Biochemist: The target is a bacterial tRNA (cytidine(34)-2'-O)-methyltransferase, with this sequence: MLVALFEPEIPQNTGNIIRLCANVGLSLDVVKPLGFTLNDKHLKRAGLDYHDRVTIFQHADAESFYAHHADRRVIAFSTKATHYYHHFQFMETDVLLFGPESRGLDQHTLSRCDATLRLPMQPVSRSLNLANTVSIVVYEALRQCDFRGLV

The starting design is a 64-residue minibinder: SEEEDEEDEEDEEDEEEERQARFLYLLVVLIFELGEPLTPDKIEAIQQEIKNIGLDAFLEKVQQ

In silico complex, binder last:
């Protein structure tokens, strides 16, 4: 099981998701383009004593991403979905795909996925923060696997 | 106020956590510049290189 971010836009969310993946032993995929650059002034004060272990893969575009994962299910998350995440049975080989913060996954991208799921919310809510959504979904999938390898 | 004007009088533990979070931002940006996966060993090598040559020199090298 791994987490994939499609065209992430907000560095803080991606950073929080990296830490989540490190803490639970998952790798992270990131699909280009990014919504941020090396010119960000916050990078100038980066720490050099990071100790968490994580593996991060990159993909030049959606086609490269799908080709790389041809042997796995790709499970997308979208507020447009009709099936709830907590009714879905996850597999340890699943790729959990999340969209860009401002627009989510488009219909073309969703049509390429093996399933499309949503989180239940109040009717007037629009969306959850990306890092929060990823954390909720990851921990449900881990719960279904009885948190194998975690203490 | 501006995050670019961080003060030296911040709590050292909070500043340490901020520095680690900024390193994660750096990793996010570097995902594509290096053209290869970022493994734990690669991340450690990046940290060591930045310590040796400095962040500005490292970023300049990666962007070639």
């Amino acid at each position: 099981m791994l987490v994939a971010l499609f065209e992430p836009e907000i560095p803080q969310n991606t950073g929080n998701i990296i830490r989540l993946c490190a803490n639970v032993g998952l790798s992270l995929d990131v699909v280009k383009p990014l919504g941020f650059t090396l010119n960000d002034k916050h990078l100038k004060r980066a720490g050099l004593d990071y100790h968490d272990r994580v593996t991060i893969f990159q993909h030049a575009d959606a086609e490269s991403f799908y080709a790389h994962h041809a042997d796995r299910r790709v499970i997308a998350f979208s507020t447009k979905a009709t099936h709830y995440y907590h009714h879905f049975q996850f597999m340890e080989t699943d790729v959990l795909l999340f969209g860009p913060e401002s627009r989510g996954l488009d219909q073309h991208t969703l049509s390429r996925c093996d399933a499309t799921l949503r989180l239940p919310m109040q009717p007037v809510s629009r969306s959850l923060n990306l890092a929060n959504t990823v954390s909720i979904v990851v921990y449900e999938a881990l719960r279904q696997c009885d948190f194998r390898g975690l203490v | 106020s501006e995050e670019e004007d961080e003060e030296d009088e911040e709590d050292e533990e909070d500043e340490e956590e901020e520095r680690q979070a900024r390193f994660l931002y750096l990793l996010v940006v570097l995902i594509f510049e290096l053209g290869e996966p970022l493994t734990p060993d690669k991340i450690e090598a990046i940290q060591q290189e930045i310590k040796n040559i400095g962040l500005d020199a490292f970023l300049e090298k990666v962007q070639q």

How does it sit on the target?

Structural biologist: It has no reliable predicted placement, so no contacts can be assigned to it. All the structures and binding outcomes we discuss are computed, not measured. The baseline is the best design so far, and each new design is made from it and compared with it.

Biochemist: Does Thr39Gly, in a binder loop, help or hurt predicted binding?

Structural biologist: It hurts. Glycine removes the side chain and generally loosens a backbone, but neither version settles on the target, so contacts cannot explain the drop.

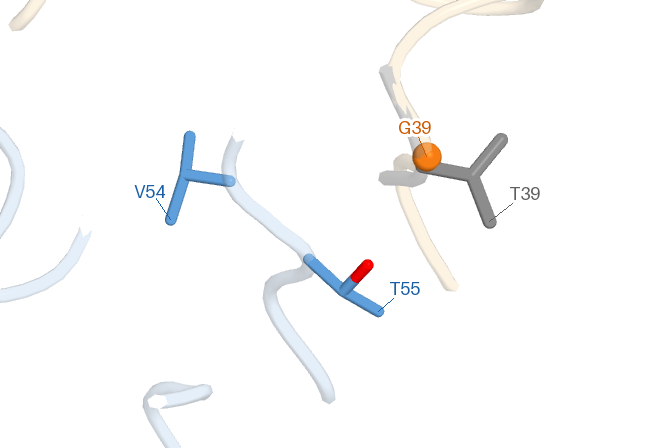
Thr39Gly near target Val54 and Thr55, with the old side chain gray, the new one orange and target residues blue. Throughout, dashed lines are the polar contacts of just the one model drawn; the description keeps to bonds found in a majority of the models.

Biochemist: True or false: Glu4Asp with Phe32Tyr costs the binder some predicted binding.

Structural biologist: True, binding is predicted to fall. One shortens an acidic side chain in a loop, and the other adds a hydroxyl to a ring in the first helix. The placement stays uncertain, and their effects cannot be separated.

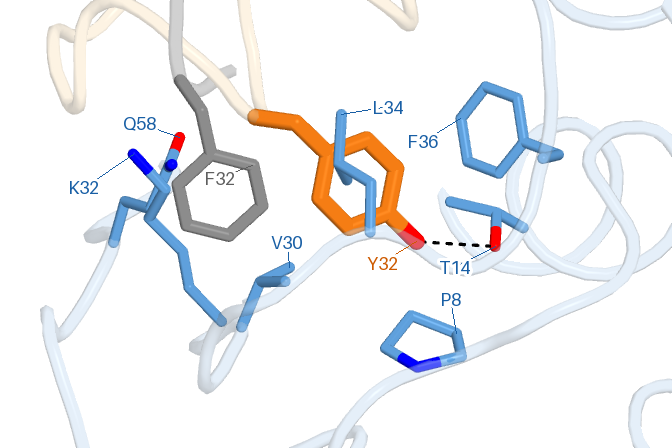
Phe32Tyr with target residues including Val30, Lys32, Leu34 and Gln58.

Biochemist: Does the Phe23Leu design bind more tightly than the baseline in the model?

Structural biologist: No, predicted binding is weaker. This first-helix position stays hydrophobic but loses its aromatic ring. Without a dependable pose, I can't tie that to any target contact.

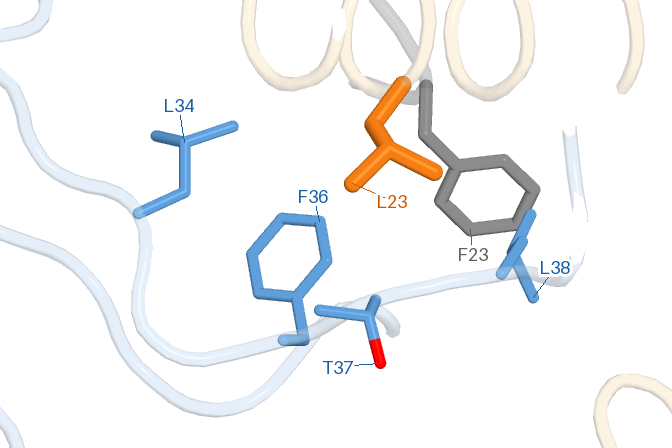
Phe23Leu with target Leu34, Phe36, Thr37 and Leu38, the old binder overlaid on the new pose.

Biochemist: Should Arg19Ser together with Phe23Leu be avoided?

Structural biologist: Yes, predicted binding drops. Removing a positive charge from the same helix does not rescue the leucine replacement, and there is still no defined interface to interpret.

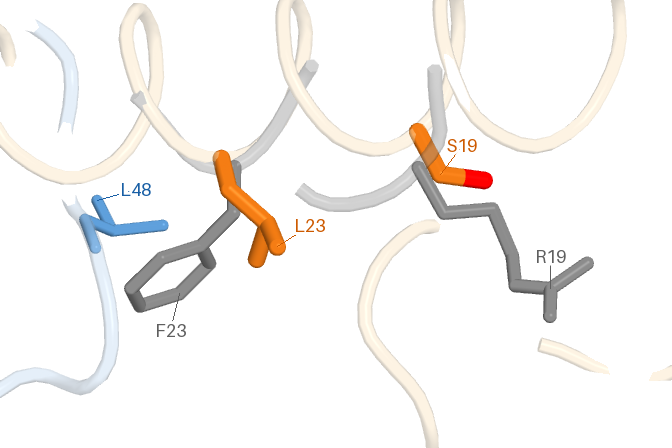
Arg19Ser and Phe23Leu with target Leu48, the old binder overlaid on the new pose.

Biochemist: Is Leu55Ser, in the third helix, expected to help or hurt?

Structural biologist: It is expected to hurt. A small polar residue in place of leucine could weaken the binder's own packing, though that is a guess, since neither version docks convincingly.

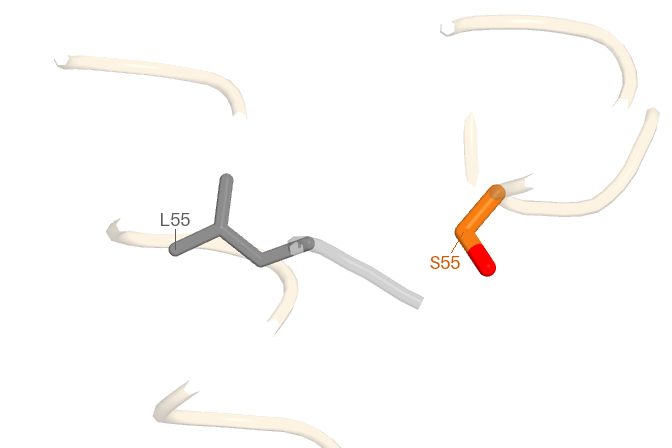
Leu55Ser, the old binder overlaid on the new pose, with no target residue near enough to draw.

Biochemist: True or false: Phe32Arg gives up some predicted binding.

Structural biologist: True. It exchanges a hydrophobic ring in the first helix for a flexible, charged chain. The binder's position remains unresolved, so contacts offer no reason. The starting design is still the baseline.

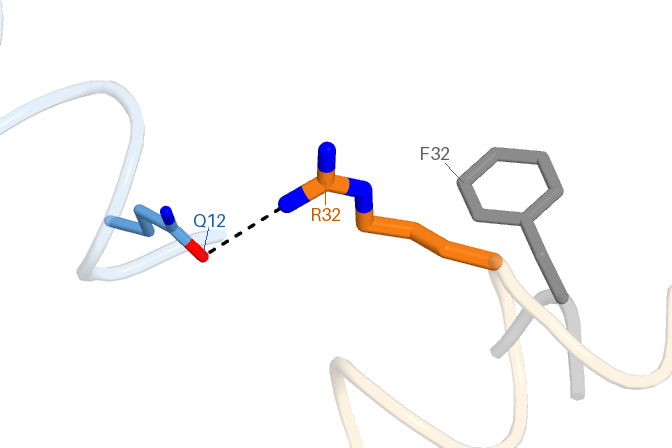
Phe32Arg with target Gln12, the old binder overlaid on the new pose.

Biochemist: Is the Gln20Glu design predicted to bind more tightly than the baseline?

Structural biologist: Yes, and it now takes up a defined pose. Glu20, in the first helix, lies against target Arg19 and Tyr50 and forms a salt bridge with that arginine. Glutamate is about the size of glutamine, so the new charge probably supplies the anchor, despite the like charge of target Asp52 nearby. This design becomes the baseline.

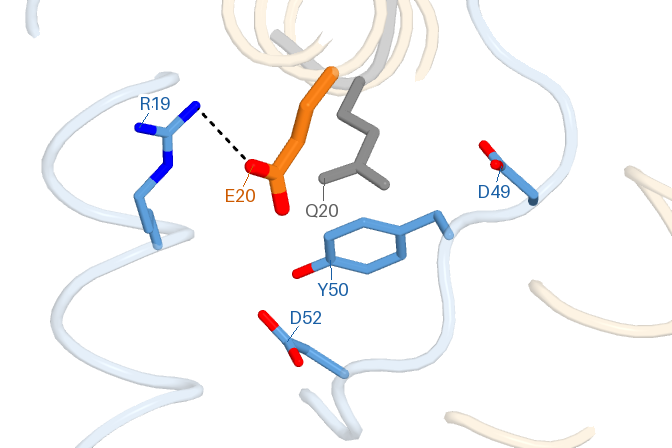
Gln20Glu with target Arg19, Asp49, Tyr50 and Asp52.

Biochemist: Should we avoid Leu38Met, in the loop after the first helix?

Structural biologist: Yes, modelled binding drops. Both residues touch target Ile56 and make a backbone-to-backbone hydrogen bond with it, so the local contacts don't explain the loss. Elsewhere, binder Tyr25 and Gly35 gain hydrogen bonds, but binder Leu27 loses target Ile18, and binder Arg19 approaches the like charge of target Arg45. Those shifts may outweigh the gains.

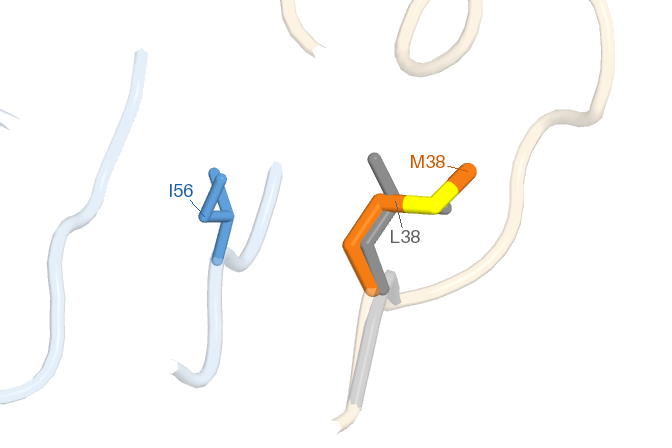
Leu38Met beside target Ile56.

Biochemist: Does Leu26Phe help or hurt in the prediction?

Structural biologist: It hurts. In the first helix, Leu26 rests on target Leu43, and phenylalanine reaches target Leu38 as well. Binder Val28 also gains packing. However, binder Tyr25, Leu27 and Leu38 lose their packing against target His42, Ile18 and Ile56, respectively. The larger ring may change how the whole helix is seated.

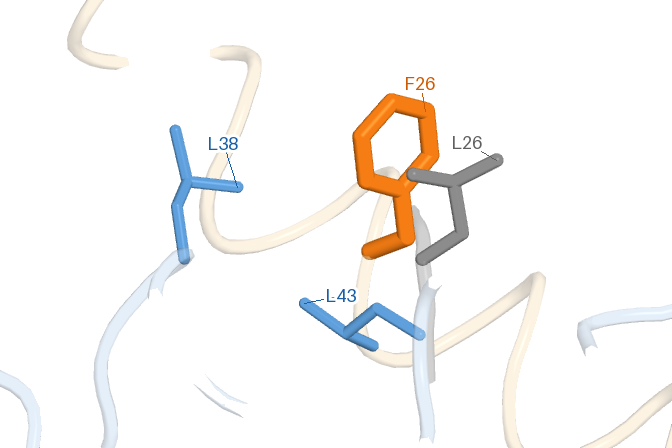
Leu26Phe with target Leu38 and Leu43.

Biochemist: True or false: Ile31Val sacrifices some predicted binding.

Structural biologist: False, it is predicted to gain. Ile31, in the first helix, contacts target Val30, Ile56 and Gln58, with a backbone hydrogen bond to Gln58. Valine gives up Val30 and that bond but lies along Ile56, Phe57 and Gln58. Binder Phe32 now reaches target Gln58 and binder Leu59 reaches target Leu38, while binder Phe23, Leu27 and Leu38 each lose some packing. A shorter hydrophobic side chain may fit this target strand better. The baseline now carries Gln20Glu and Ile31Val.

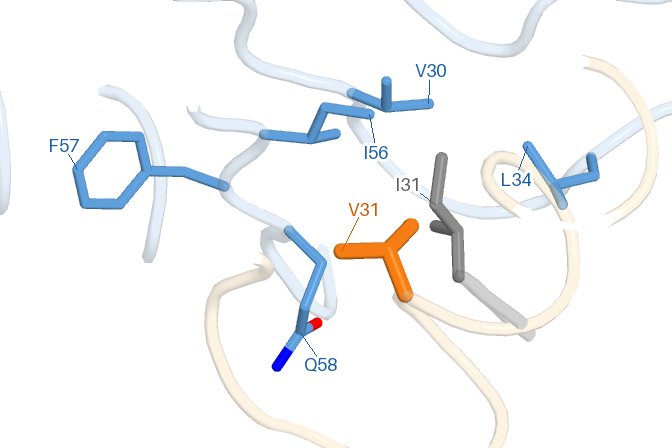
Ile31Val with target Val30, Leu34, Ile56, Phe57 and Gln58.

Biochemist: Does the Asp41Glu design bind more tightly than that baseline?

Structural biologist: No, predicted binding is essentially unchanged. Either acid at this second-helix position forms a salt bridge with target Arg53, whose flexible side chain can presumably accommodate both lengths. The baseline keeps Asp41.

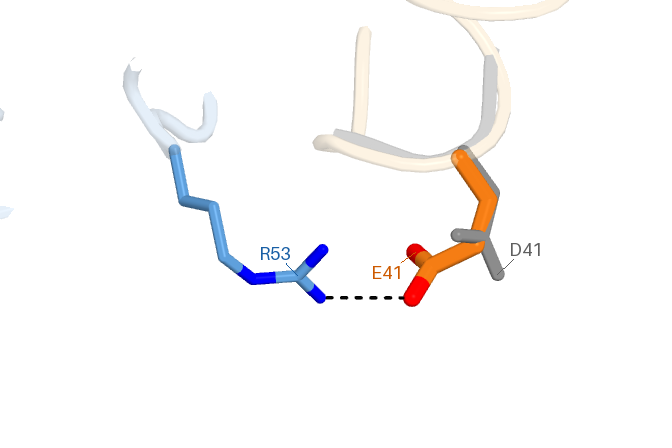
Asp41Glu beside target Arg53.

Biochemist: Should the combination of Arg22Glu and Asp41Glu be avoided?

Structural biologist: Yes, computed binding falls. Asp41Glu is neutral alone and keeps its salt bridge here, which points to Arg22Glu in the first helix. Arg22 lies against target His42, Arg45 and Ala46 and hydrogen-bonds to the His42 backbone. Glutamate loses His42, touches target Leu43 and bonds to the backbone of Arg45 and Ala46 instead.

Binder Glu18 gains a salt bridge with target Arg45, but binder Phe23 and Gln47 lose packing on target Leu48, and Gln47 switches its hydrogen bond from the target's Asp49 backbone to that of Leu48. Arginine's reach may matter more here than matching the nearby charge.

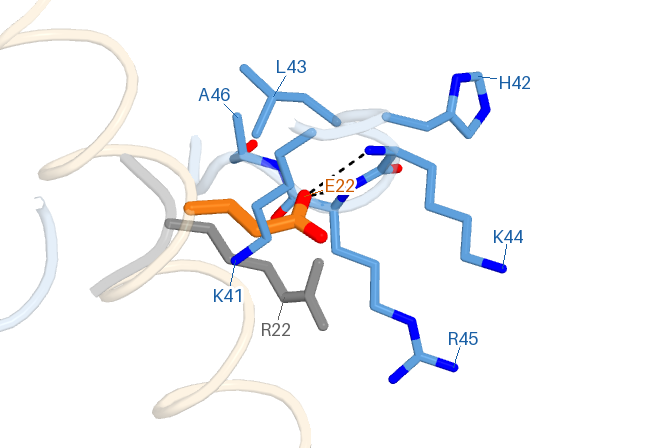
Arg22Glu with the target stretch from Lys41 to Ala46.

Biochemist: Does Glu36Leu, in a binder loop, help or hurt predicted binding?

Structural biologist: It hurts a great deal. Glu36 only grazes target Gln58, whereas leucine contacts target Tyr50 and makes a backbone hydrogen bond to target Thr55, with the binder in a different pose. A hydrophobic residue at this largely free position may encourage a poorer way of docking.

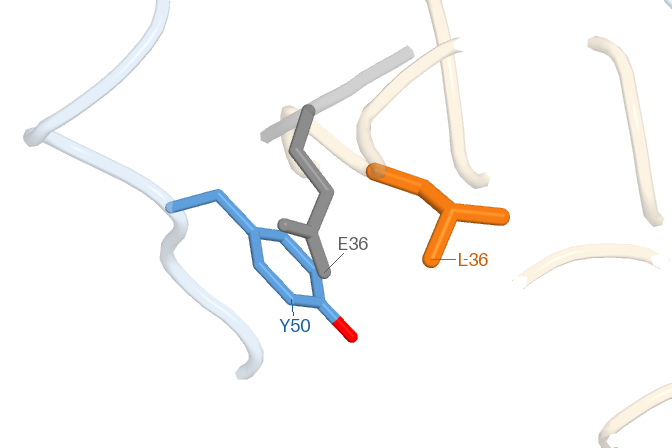
Glu36Leu with target Tyr50, the old binder overlaid on the new pose.

Biochemist: True or false: Ala21Tyr with Val31Asn costs predicted binding.

Structural biologist: True, the predicted loss is large, and the pose is no longer reliable. Both lie in the first helix, where Ala21 just brushes target Arg19 and Val31 covers target Ile56, Phe57 and Gln58. Tyrosine may be too bulky, or asparagine too polar, but this pair cannot tell us which.

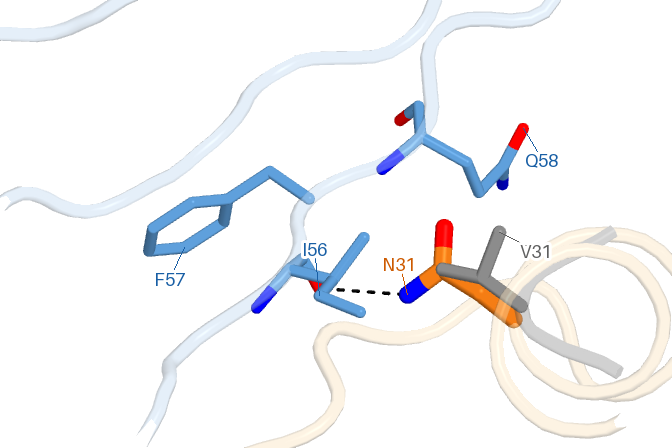
Val31Asn with target Ile56, Phe57 and Gln58.

Biochemist: With Ala21Ile and Val29Ile, does the design bind more tightly than the baseline?

Structural biologist: Yes, far more tightly in the prediction. Where alanine makes hardly any contact, Ile21 fits against Gln12, Gly15 and Asn16 on a target helix. Further along the binder's first helix, Ile29 keeps valine's contacts with target Phe36 and Leu38 and adds Thr37.

Binder Tyr25 also gains a hydrogen bond to target Asp40, binder Val28 and Gln47 pick up target Ile18 and Asp49, and binder Glu20 is no longer close to target Asp52. Both isoleucines plausibly fill spare room, though neither can be credited alone. Both join the baseline.

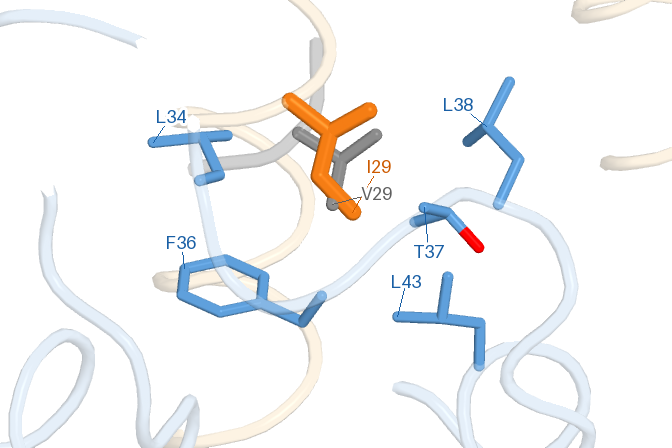
Val29Ile with target Leu34, Phe36, Thr37, Leu38 and Leu43.

Biochemist: Should Leu27Phe be avoided?

Structural biologist: Yes, predicted binding drops sharply. Leu27, in the first helix, sits against target Ile56, and with phenylalanine the binder has no trustworthy placement. The rigid ring is probably too large for that space.

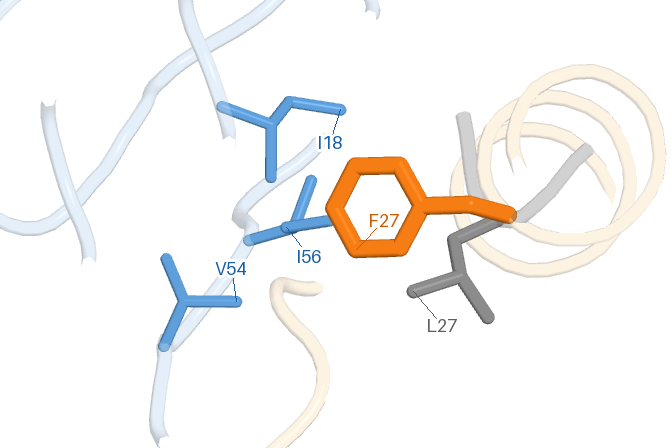
Leu27Phe with target Ile18, Val54 and Ile56, the variant overlaid on the earlier pose.

Biochemist: Is Leu38Ser predicted to help or hurt?

Structural biologist: It hurts badly, and the pose becomes uncertain. In the baseline, this loop residue meets target Ile56 through a backbone hydrogen bond, which serine could also make in principle. Since methionine also fares worse, leucine's particular shape may hold the loop in position.

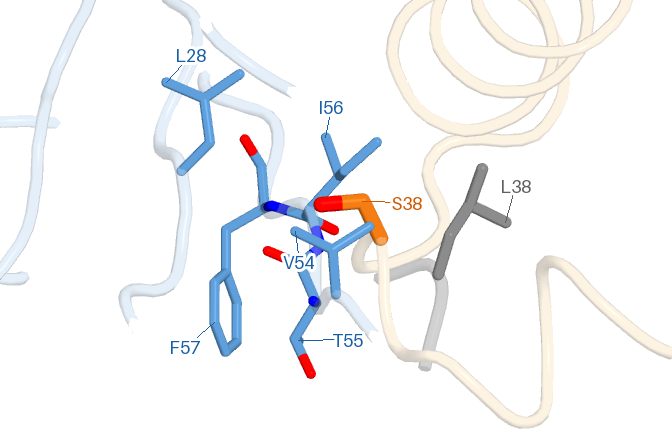
Leu38Ser with target Leu28 and Val54 through Phe57, the variant overlaid on the earlier pose.

Biochemist: True or false: Glu12Ser with Val31Glu loses predicted binding.

Structural biologist: True, by a wide margin, and no dependable pose remains. Both are in the first helix. Glu12 has no consistent target contact, while Val31 rests on target Ile56 and Gln58. A charge against that hydrophobic isoleucine is the likelier cause, and it fits the asparagine result, although neither replacement at position 31 appears alone.

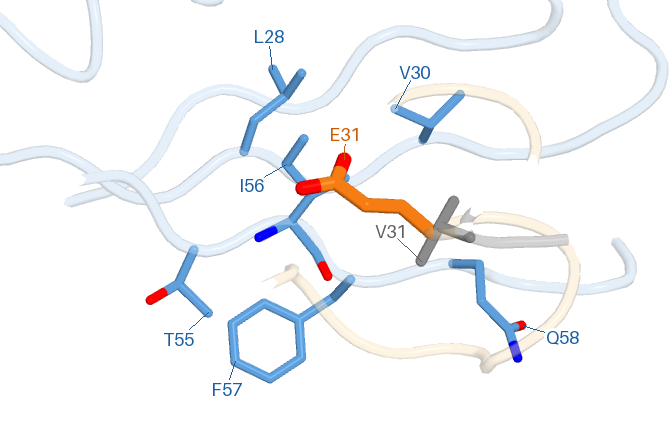
Val31Glu with target residues including Val30, Ile56, Phe57 and Gln58, the variant overlaid on the earlier pose.

Biochemist: Which design is best overall?

Structural biologist: The one carrying Gln20Glu, Ala21Ile, Val29Ile and Ile31Val. It is predicted to bind far better than the starting design, with a confidently modelled interface. Its sequence is: SEEEDEEDEEDEEDEEEEREIRFLYLLVILVFELGEPLTPDKIEAIQQEIKNIGLDAFLEKVQQ

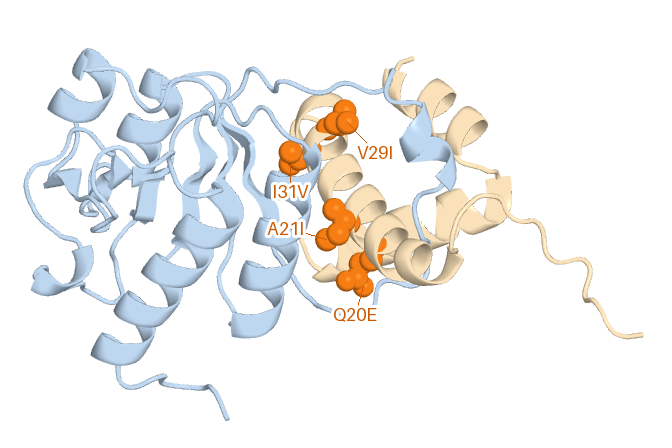
The whole final complex, with the target pale blue, the binder pale orange and side chains that differ from the start as orange spheres.

Biochemist: So what does this target want from a binder?

Structural biologist: The predictions favor a helix with a closely fitted hydrophobic face. That means isoleucines at binder positions 21 and 29, against the target's Gln12 to Asn16 stretch and its Phe36 to Leu38 loop, leucines at 26 and 27, against target Leu43 and Ile56, and valine at 31, against target Ile56 and Gln58. Binder Phe23, Leu24, Tyr25, Val28 and Phe32 complete that face.

Around it, they favor acids facing the target's arginines: glutamate at binder position 20 for Arg19, and either acid at 41 for Arg53. Binder Glu15 and Asp56 add salt bridges to target Arg45 and Lys44. They also favor keeping binder Arg22 beside target His42, and binder Leu38 where the backbone pairs with target Ile56.

They argue against phenylalanine at 26 or 27, leucine at 36, methionine or serine at 38, and probably charge reversal at 22 or a polar residue at 31. In these models, added bulk seems to pay only where the target leaves room for it.